Mutating a minibinder against a Paenibacillus GNAT family acetyltransferase

The target was an acetyltransferase (GNAT) family protein from Paenibacillus.

Target sequence: MYSFRDSNQKDFDDIAAFTKDRTESFYMFPKGRFPVESKQLYEVSLTRLMPTVIEFDQQVVGYSNFYDLVEGEYCWLGNVIIHRDFRGKGAGKYLMEVMITKAREELKVKQLQLVCHNTNTKALFMYYKLGFEPFDIKLAKDYNNEDVAGIKMRTSLSKD

Starting binder sequence: SKEEREVAEAKARMKEAAEQGRPIRALHIAFDYAEEKGEKGALELVNYAVKLYKEYKERAAKQ

In silico complex, binder last:
């Protein structure tokens, strides 16, 4: 059974170990570097809103936060990171449902926005099934200085 | 194959949307395809939508 709680500093040792793959690290932490380090993730979390972990059987298996809140309008979902052994097992959907509820009820925004890279197709389609729709494309470079596209997606949080 | 034909039909619809000034609509078509037909072929369509977006932006910059 999944549960959620606020993150603490020691959680970032666990979160940093969720992936050892350069490509996955880029998807999770585009502004960071490979390999992902606990200290860097923790320091970023101090600049973010509501850094949140999810657990399965007392094991931390997912993490996310918010950034760039525009009160009454929108915020961005950041650093969506799932333990590699829990992918395809509902952890991502659970985390997204937790964060959507927090955005709606605690941050009281009308829209939740995110960026997902074109090569991360499983996440793209998960977000689409959750009601996120694309609204813009930002051209960028990955950790290998190769072209990628950041697809901006958003979902309405209003009941209208 | 049936899949190859369906991908080609989706690409044609995507190209038409971009030519009508709606390149983000092409991306919606790619996502709808993945939801209806499964993820096989969907990466190709997403990358095609990005290509159409780049071409649209280049044409707009020249006008």
């Amino acid at each position: 059974m999944y549960s959620f709680r606020d993150s603490n500093q020691k959680d970032f040792d666990d979160i940093a170990a969720f992936t050892k793959d350069r490509t996955e690290s880029f998807y999770m932490f585009p502004k960071g570097r490979f390999p992902v380090e606990s200290k860097q993730l923790y320091e970023v979390s101090l600049t973010r809103l509501m850094p949140t972990v999810i657990e399965f059987d007392q094991q931390v298996v997912g993490y996310s936060n918010f950034y760039d809140l525009v009160e009454g309008e929108y915020c961005w979902l950041g650093n969506v990171i799932i333990h590699r052994d829990f992918r395809g097992k509902g952890a991502g959907k659970y985390l997204m449902e937790v964060m959507i509820t927090k955005a709606r009820e605690e941050l009281k925004v009308k829209q939740l926005q995110l960026v997902c890279h074109n090569t991360n197709t499983k996440a793209l389609f998960m977000y689409y099934k959750l009601g996120f729709e694309p609204f813009d494309i930002k051209l960028a470079k990955d950790y290998n200085n190769e072209d990628v596209a950041g697809i901006k997606m958003r979902t309405s949080l209003s009941k209208d | 194959s049936k899949e190859e034909r369906e991908v080609a039909e989706a690409k044609a619809r995507m190209k038409e949307a971009a030519e009508q000034g709606r390149p983000i609509r092409a991306l919606h078509i790619a996502f709808d395809y993945a939801e209806e037909k499964g993820e096989k072929g969907a990466l190709e369509l997403v990358n095609y939508a990005v290509k159409l977006y780049k071409e649209y932006k280049e044409r707009a910059a020249k006008q």

All structures and binding effects described here were computed, and none were measured.

The first mutant was E39Y+V50M, and its predicted binding was far weaker than that of the starting design. In the loop between binder helices 2 and 3, E39 had rested against target F125. Tyrosine kept that contact and also reached target T121, with a hydrogen bond. On helix 3, V50 had touched target A149, and the longer methionine extended to I137 and I151 as well. Meanwhile, binder N47 lost its hydrogen bond to target N118. The larger side chains may have shifted helix 3 out of position, though the two mutations could not be judged separately. The starting design remained the current lead.

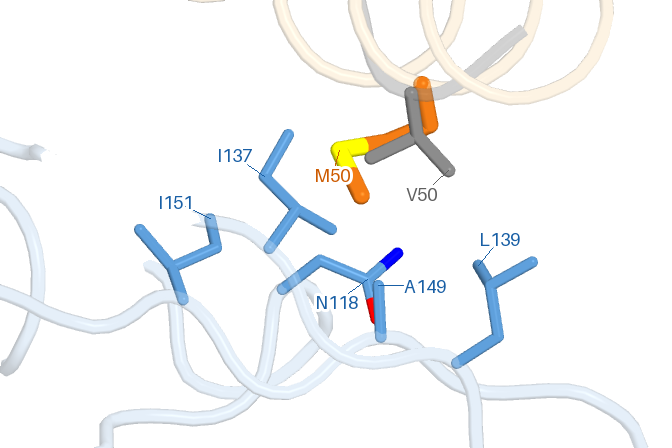
V50M near target N118, I137, L139, A149 and I151, with the old side chain in gray, the new one in orange and target residues in blue. Each close-up shows one of several predicted models, with close polar atoms joined by dashes; only those that persist from model to model count as bonds in the text.

Next came E35L+L43P, which strengthened predicted binding. On binder helix 2, E35 had lain against target Y128, and leucine covered both Y128 and K129. A nonpolar side chain plausibly suited a spot beside a tyrosine ring and the hydrocarbon stem of a lysine. Near the start of helix 3, where proline is often tolerated, P43 kept the contact that leucine had made with target T121. Binder I24 also picked up target P134. Either mutation could have been responsible, and both were carried into the new current lead.

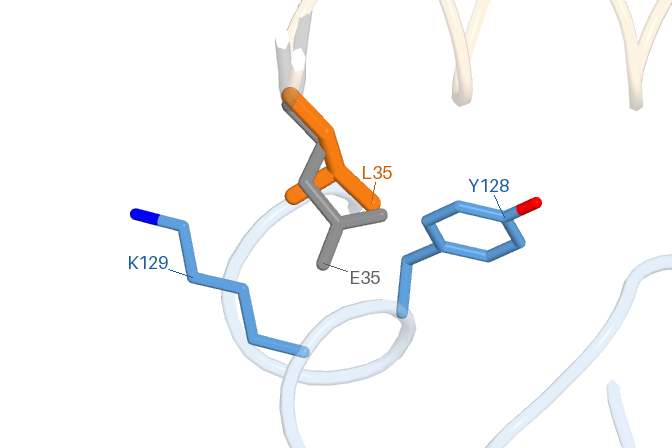
E35L beside target Y128 and K129.

H28F, on binder helix 2, also gave stronger predicted binding. Histidine had sat against target E133 and P134 and, in the current lead, hydrogen bonded to the P134 backbone. Phenylalanine lay against the same residues without that bond. The likely reading is that a larger, less polar ring over the target's proline was worth more than a hydrogen bond that had to compete with water. F28 joined the current lead.

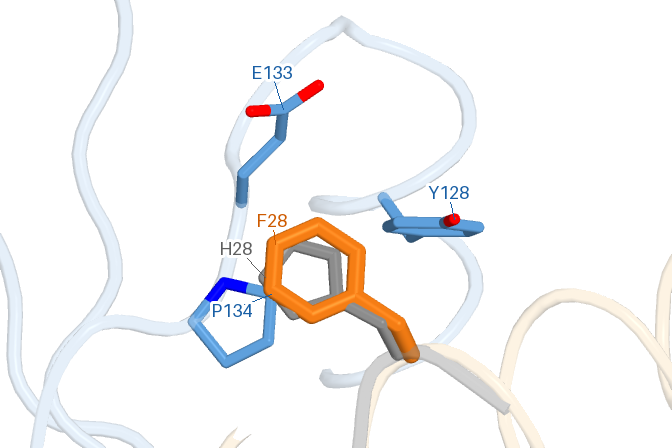
H28F with target Y128, E133 and P134.

With L35Q+Y53R, predicted binding was weaker. Glutamine at binder position 35 still touched target Y128 but no longer K129, and the salt bridge that binder E39 made to K129 in the current lead disappeared. On helix 3, Y53 had hydrogen bonded to target D136 and the I137 backbone while leaning on I137 and L139. Arginine formed a salt bridge with D136 and stayed against I137, but gave up the backbone bond and L139. The new charge pair apparently did not make up for what was lost across the two sites, and neither mutation was kept.

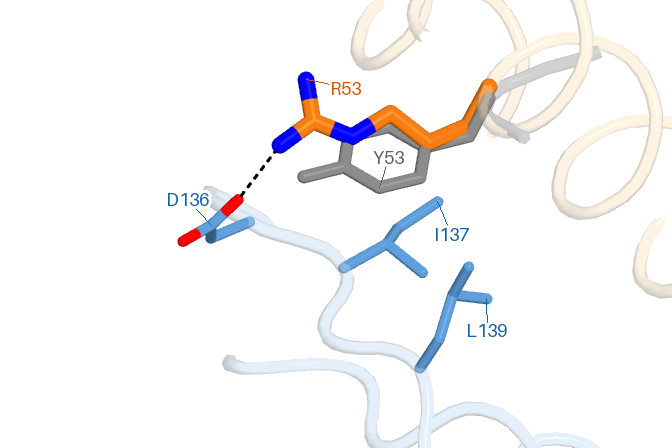
Y53R next to target D136, I137 and L139.

A34G+K62R left predicted binding about the same. The methyl group of A34, on binder helix 2, had touched target F125, whereas glycine only grazed the ring. Position 62, at the end of helix 3, had no consistent contact with the target as lysine or arginine. Binder V46 also came away from F125, and the salt bridge between binder E39 and target K129 was lost, suggesting that these contacts were individually modest. The current lead stayed as it was.

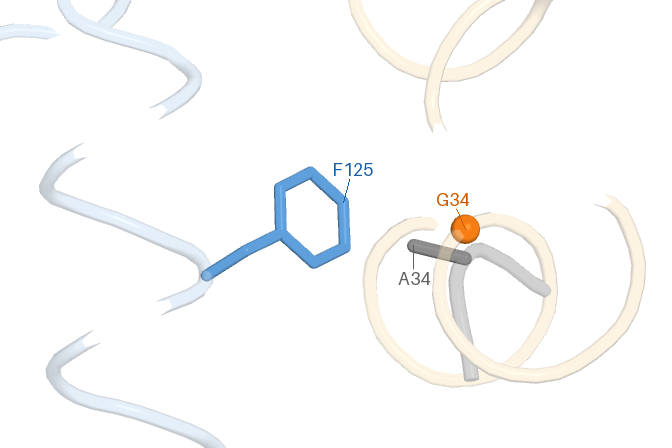
A34G beside target F125.

For E9Q, predicted binding was essentially unchanged. The position lay on binder helix 1, and neither glutamate nor glutamine engaged the target. Removing a charge that had no partner across the interface made little difference, and the mutation was not retained.

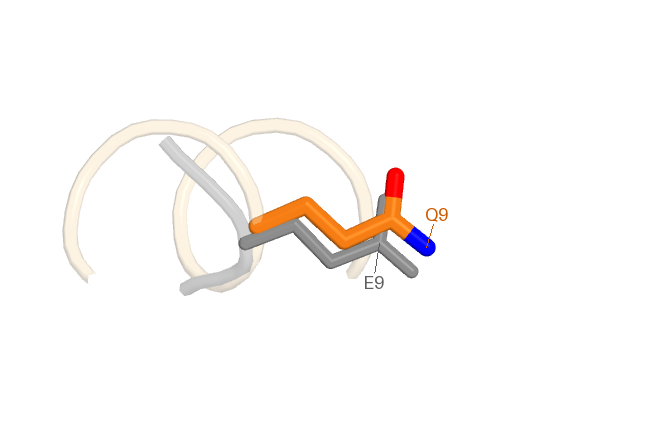
E9Q, with no target residue close enough to be drawn.

The charge reversal K2E made no appreciable difference to predicted binding either. This residue, at the start of binder helix 1, stayed clear of the target in both forms. Elsewhere, binder D32 settled against target Y128 and binder Y53 slipped off target L139. With the mutation outside the interface, these were probably small variations in the modelled pose. K2 was kept.

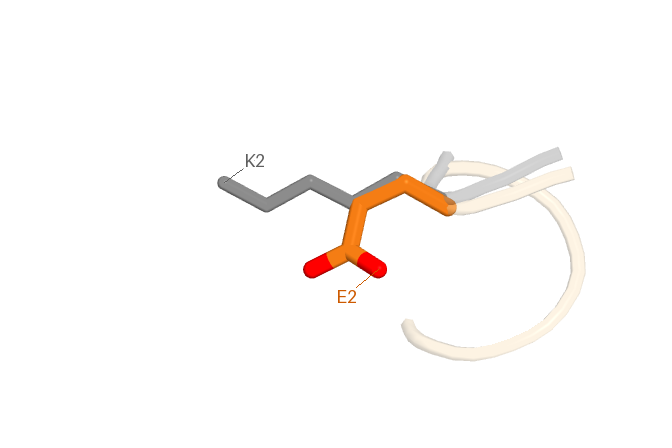
K2E, with no target residue near enough to appear.

I24L+L27I weakened predicted binding. Both positions were on binder helix 2, facing the target's strands. I24 had spanned target P134, F135, D136 and I137, and leucine lost P134. L27 had reached target P134, I137 and I151, and isoleucine lost I151. Binder Y53 also left target L139. Leucine and isoleucine have the same atoms but branch at different points, so this patch appeared to be sensitive to shape as well as hydrophobicity. The swap was dropped.

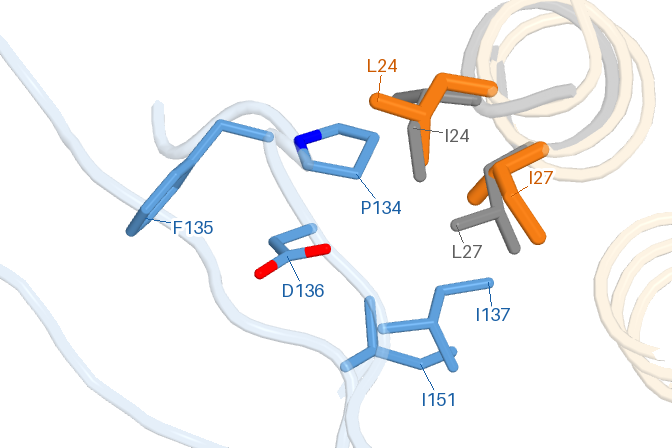
I24L and L27I against target P134, F135, D136, I137 and I151.

Predicted binding held level with E6L. Neither the glutamate nor the leucine at this site on binder helix 1 made a lasting contact with the target. The added hydrophobic surface had no target surface to cover, and the current lead did not change.

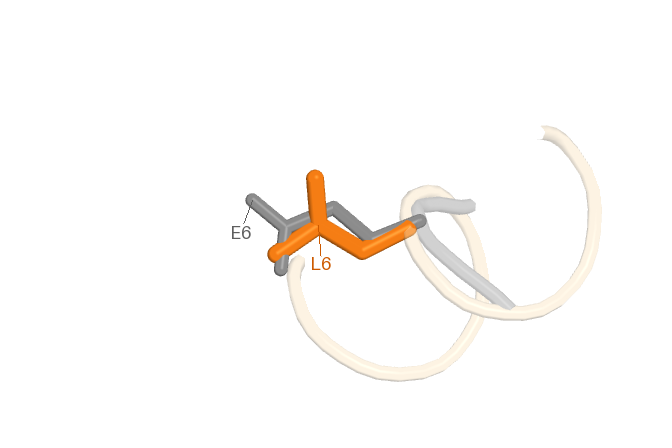
E6L, shown with no target residue in range.

A34G+A60I came out about even with the current lead in predicted binding. Glycine at binder position 34 again all but lost target F125. Position 60, late in helix 3, was out of contact with the target as either alanine or isoleucine. Binder V46 lost target F125 and binder Y53 lost target L139, with no evident cost. Neither mutation was carried forward.

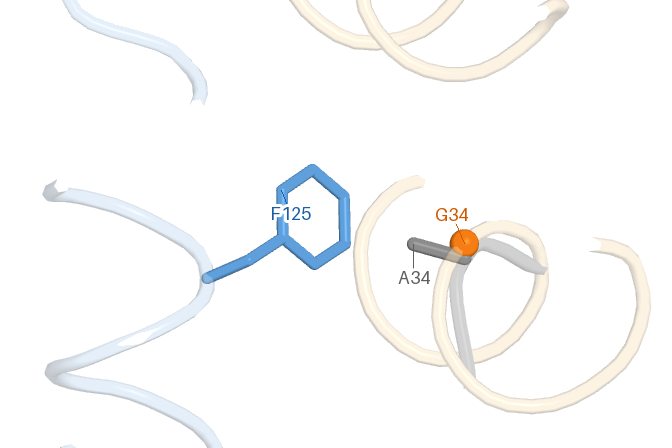
A34G and the ring of target F125.

A49E made predicted binding far weaker. A49, on binder helix 3, had made no regular contact with the target, while the longer glutamate reached target I137. Binder F28 also gained a contact with target Y128. Added contacts alone did not explain the drop. A reasonable inference is that the mutation pushed a carboxylate into the hydrophobic patch around I137, where it would shed water without finding a positive partner, and close to the target's own acidic D136. The binder kept its alanine.

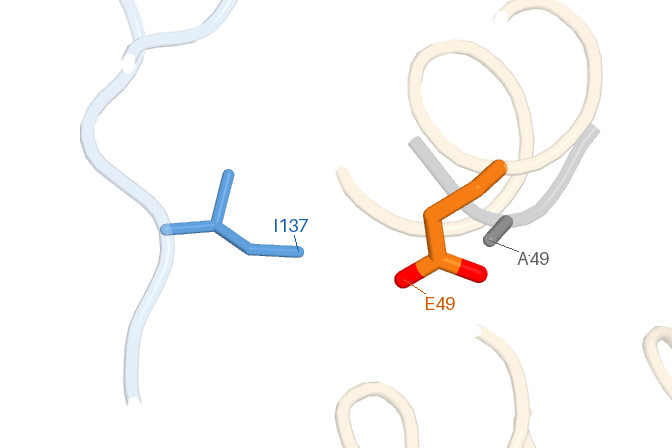
A49E next to target I137.

With I24W+F31M+A42K+V50Y, predicted binding fell far below that of the current lead. The mutant could not be placed on the target with confidence, so its contacts could not be read. In the current lead, binder I24 had covered the target stretch from P134 to I137, and F31 had nestled among target L124, F125, Y128, P134 and M153. Binder A42 had touched target F125, and V50 had touched N118 and A149. Adding bulk at 24 and 50, removing the ring at 31 and introducing a charge at 42 could each have upset the fit. All were discarded.

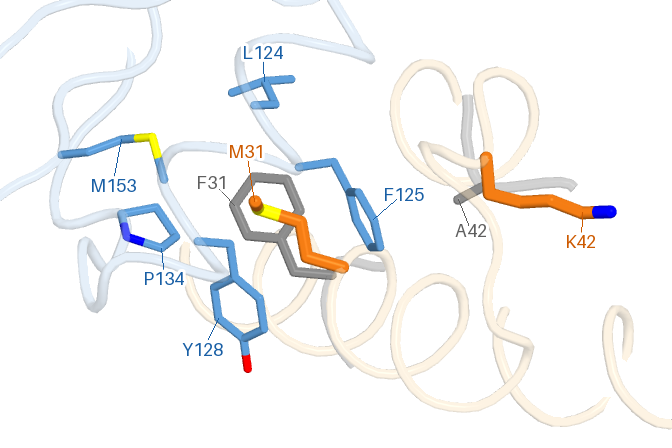
F31M and A42K with target L124, F125, Y128, P134 and M153.

K2E+A34G produced no real change in predicted binding. Binder position 2 remained away from the target, and G34 only brushed target F125. Binder E39 lost both F125 and its salt bridge to target K129, and binder V46 lost F125 too. Since K2E had been neutral alone, this was good evidence that the A34 methyl group was dispensable. The current lead was retained.

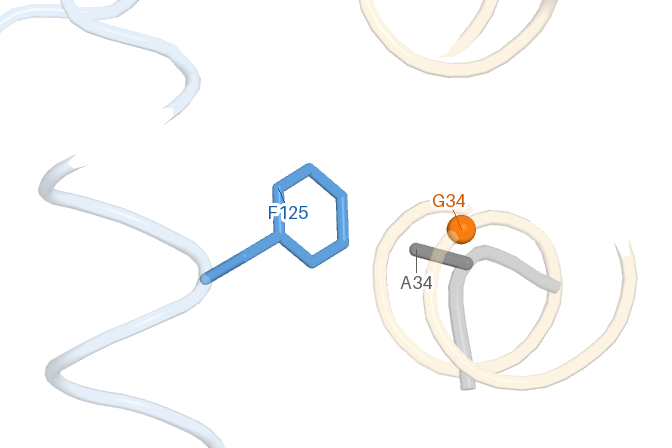
A34G alongside target F125.

Predicted binding was far weaker for F28Y+F31H+L35Y+P43V. Tyrosine at binder position 28 kept target E133 and P134 and restored the hydrogen bond to the P134 backbone. Histidine at 31 still met target L124, Y128 and P134, but lost F125 and M153. Tyrosine at 35 left target Y128 and scarcely reached K129, while valine at 43 touched target F125 in addition to T121. Elsewhere, binder I24 lost target P134, and binder V46 traded target N118 for L124. A smaller, polar ring in the hydrophobic pocket around position 31 was a plausible cause, as was the poor fit at 35, but neither was isolated. None of these mutations was kept.

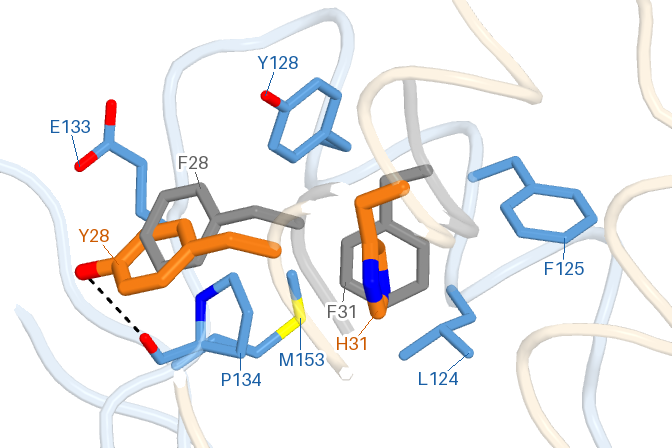
F31H and F28Y among target L124, F125, Y128, E133, P134 and M153.

F31M+D32E, at neighboring sites on binder helix 2, resulted in weaker predicted binding. Methionine retained target L124, F125, Y128 and P134 but did not reach M153. Glutamate preserved the hydrogen bond that D32 had made to target Y128 and also lay against that residue. Binder V46 moved from target F125 to L124. A flexible methionine probably filled the pocket less well than phenylalanine, although D32E may have contributed. The current lead kept F31 and D32.

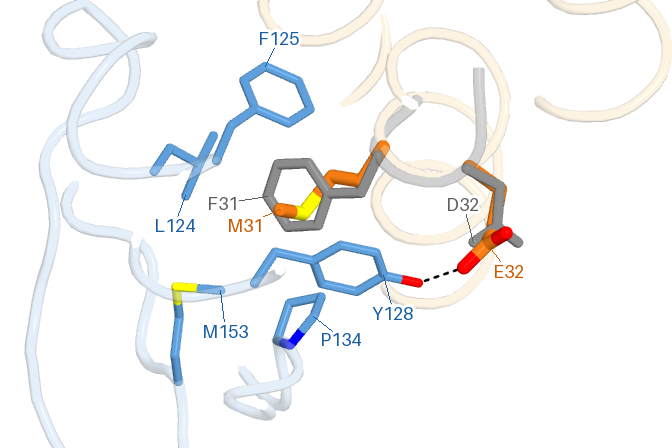
F31M and D32E with target L124, F125, Y128, P134 and M153.

For R25K+Y33H+A34G+G41H, predicted binding was stronger. Binder positions 25 and 33 on helix 2, and 41 in the following loop, had no consistent target contact before or after. G34 once more made only glancing contact with target F125, while binder V46 lost F125 and binder Y53 lost target L139. The contacts did not explain the gain. Because A34G had been neutral in other mutants, the remaining mutations or the combination may have acted through the binder's own conformation. The whole set was carried into the current lead.

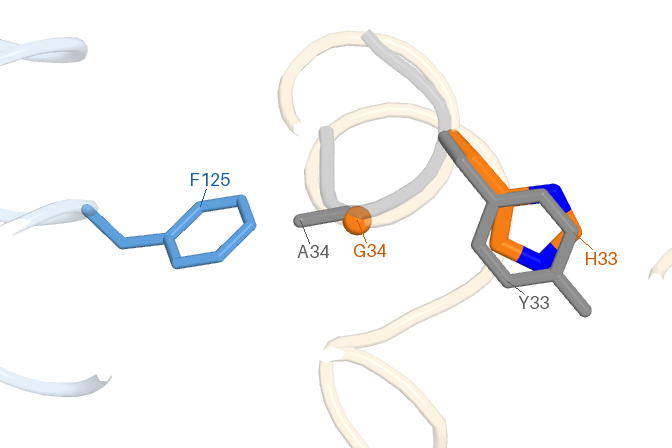
A34G and Y33H, with target F125.

E39W led to weaker predicted binding. In the binder's loop, glutamate had touched target F125 and formed a salt bridge with target K129. Tryptophan kept only F125. The bridge had vanished in other mutants without penalty, so its loss was probably not the whole story. A bulky aromatic may simply have fitted this edge poorly, which would also agree with the earlier mutant containing E39Y. E39 stayed.

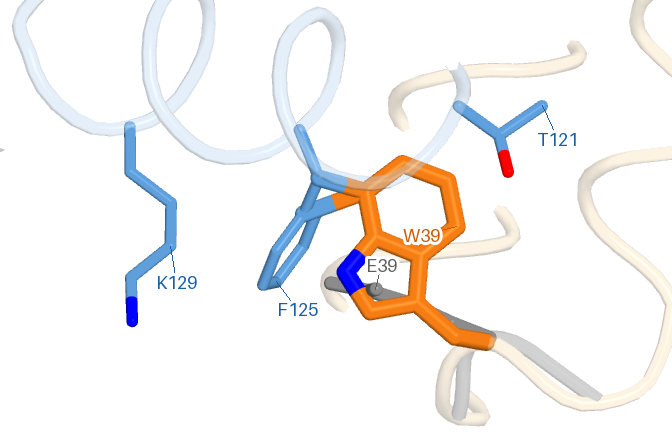
E39W near target T121, F125 and K129.

P43S had little effect on predicted binding. At the start of binder helix 3, proline had rested on target T121, and serine hardly touched it. That contact thus seemed minor, and a proline was not specifically required. The current lead kept P43.

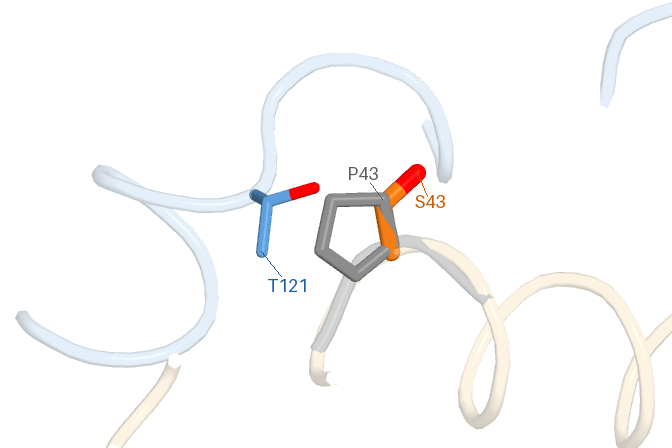
P43S beside target T121.

The best design overall was the starting binder with R25K+H28F+Y33H+A34G+E35L+G41H+L43P. Its predicted binding was far stronger than that of the start, and its interface was modelled with confidence.

Final binder sequence: SKEEREVAEAKARMKEAAEQGRPIKALFIAFDHGLEKGEKHAPELVNYAVKLYKEYKERAAKQ

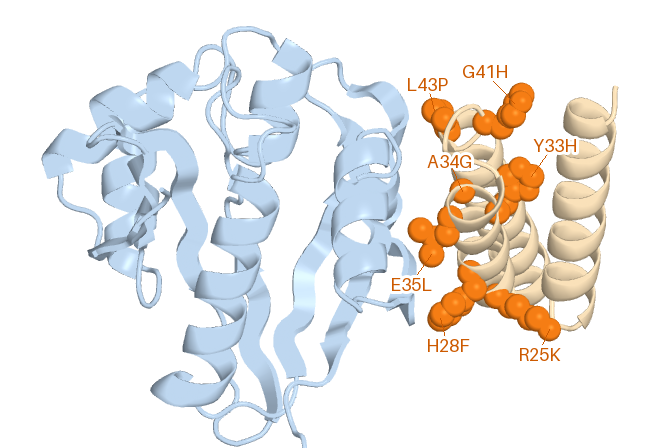
The final complex, with the target in pale blue, the binder in pale orange and side chains that differ from the start as orange spheres.

For this target, the predictions favored a closely fitted hydrophobic face on binder helix 2. They favored phenylalanine at 31, in the pocket formed by target L124, F125, Y128, P134 and M153, and phenylalanine at 28, over target E133 and P134. Isoleucine at 24 and leucine at 27 suited the target's strand surface around P134, I137 and I151, and leucine at 35 suited target Y128 and K129. Of these choices, only F28 was tested by a lone mutation.

The favored design ringed that face with polar contacts: binder D32 to target Y128, E39 to target K129, N47 to target N118, and Y53 to target D136 and the I137 backbone. Compact binder residues A42, P43, V46 and V50 lined the rest of the interface, with K54 against target L139. Position 34 tolerated glycine, position 43 tolerated serine, and the sites tried on helix 1 and the end of helix 3 mattered little.

The predictions argued most directly against glutamate at binder position 49, beside target I137, and tryptophan at 39. From combined mutants, they also counseled against replacing F31 or Y53, swapping the side chains at 24 and 27, and enlarging V50. Extra contacts did not reliably strengthen predicted binding, and side chains that matched the local shape and polarity of the target tended to fare best.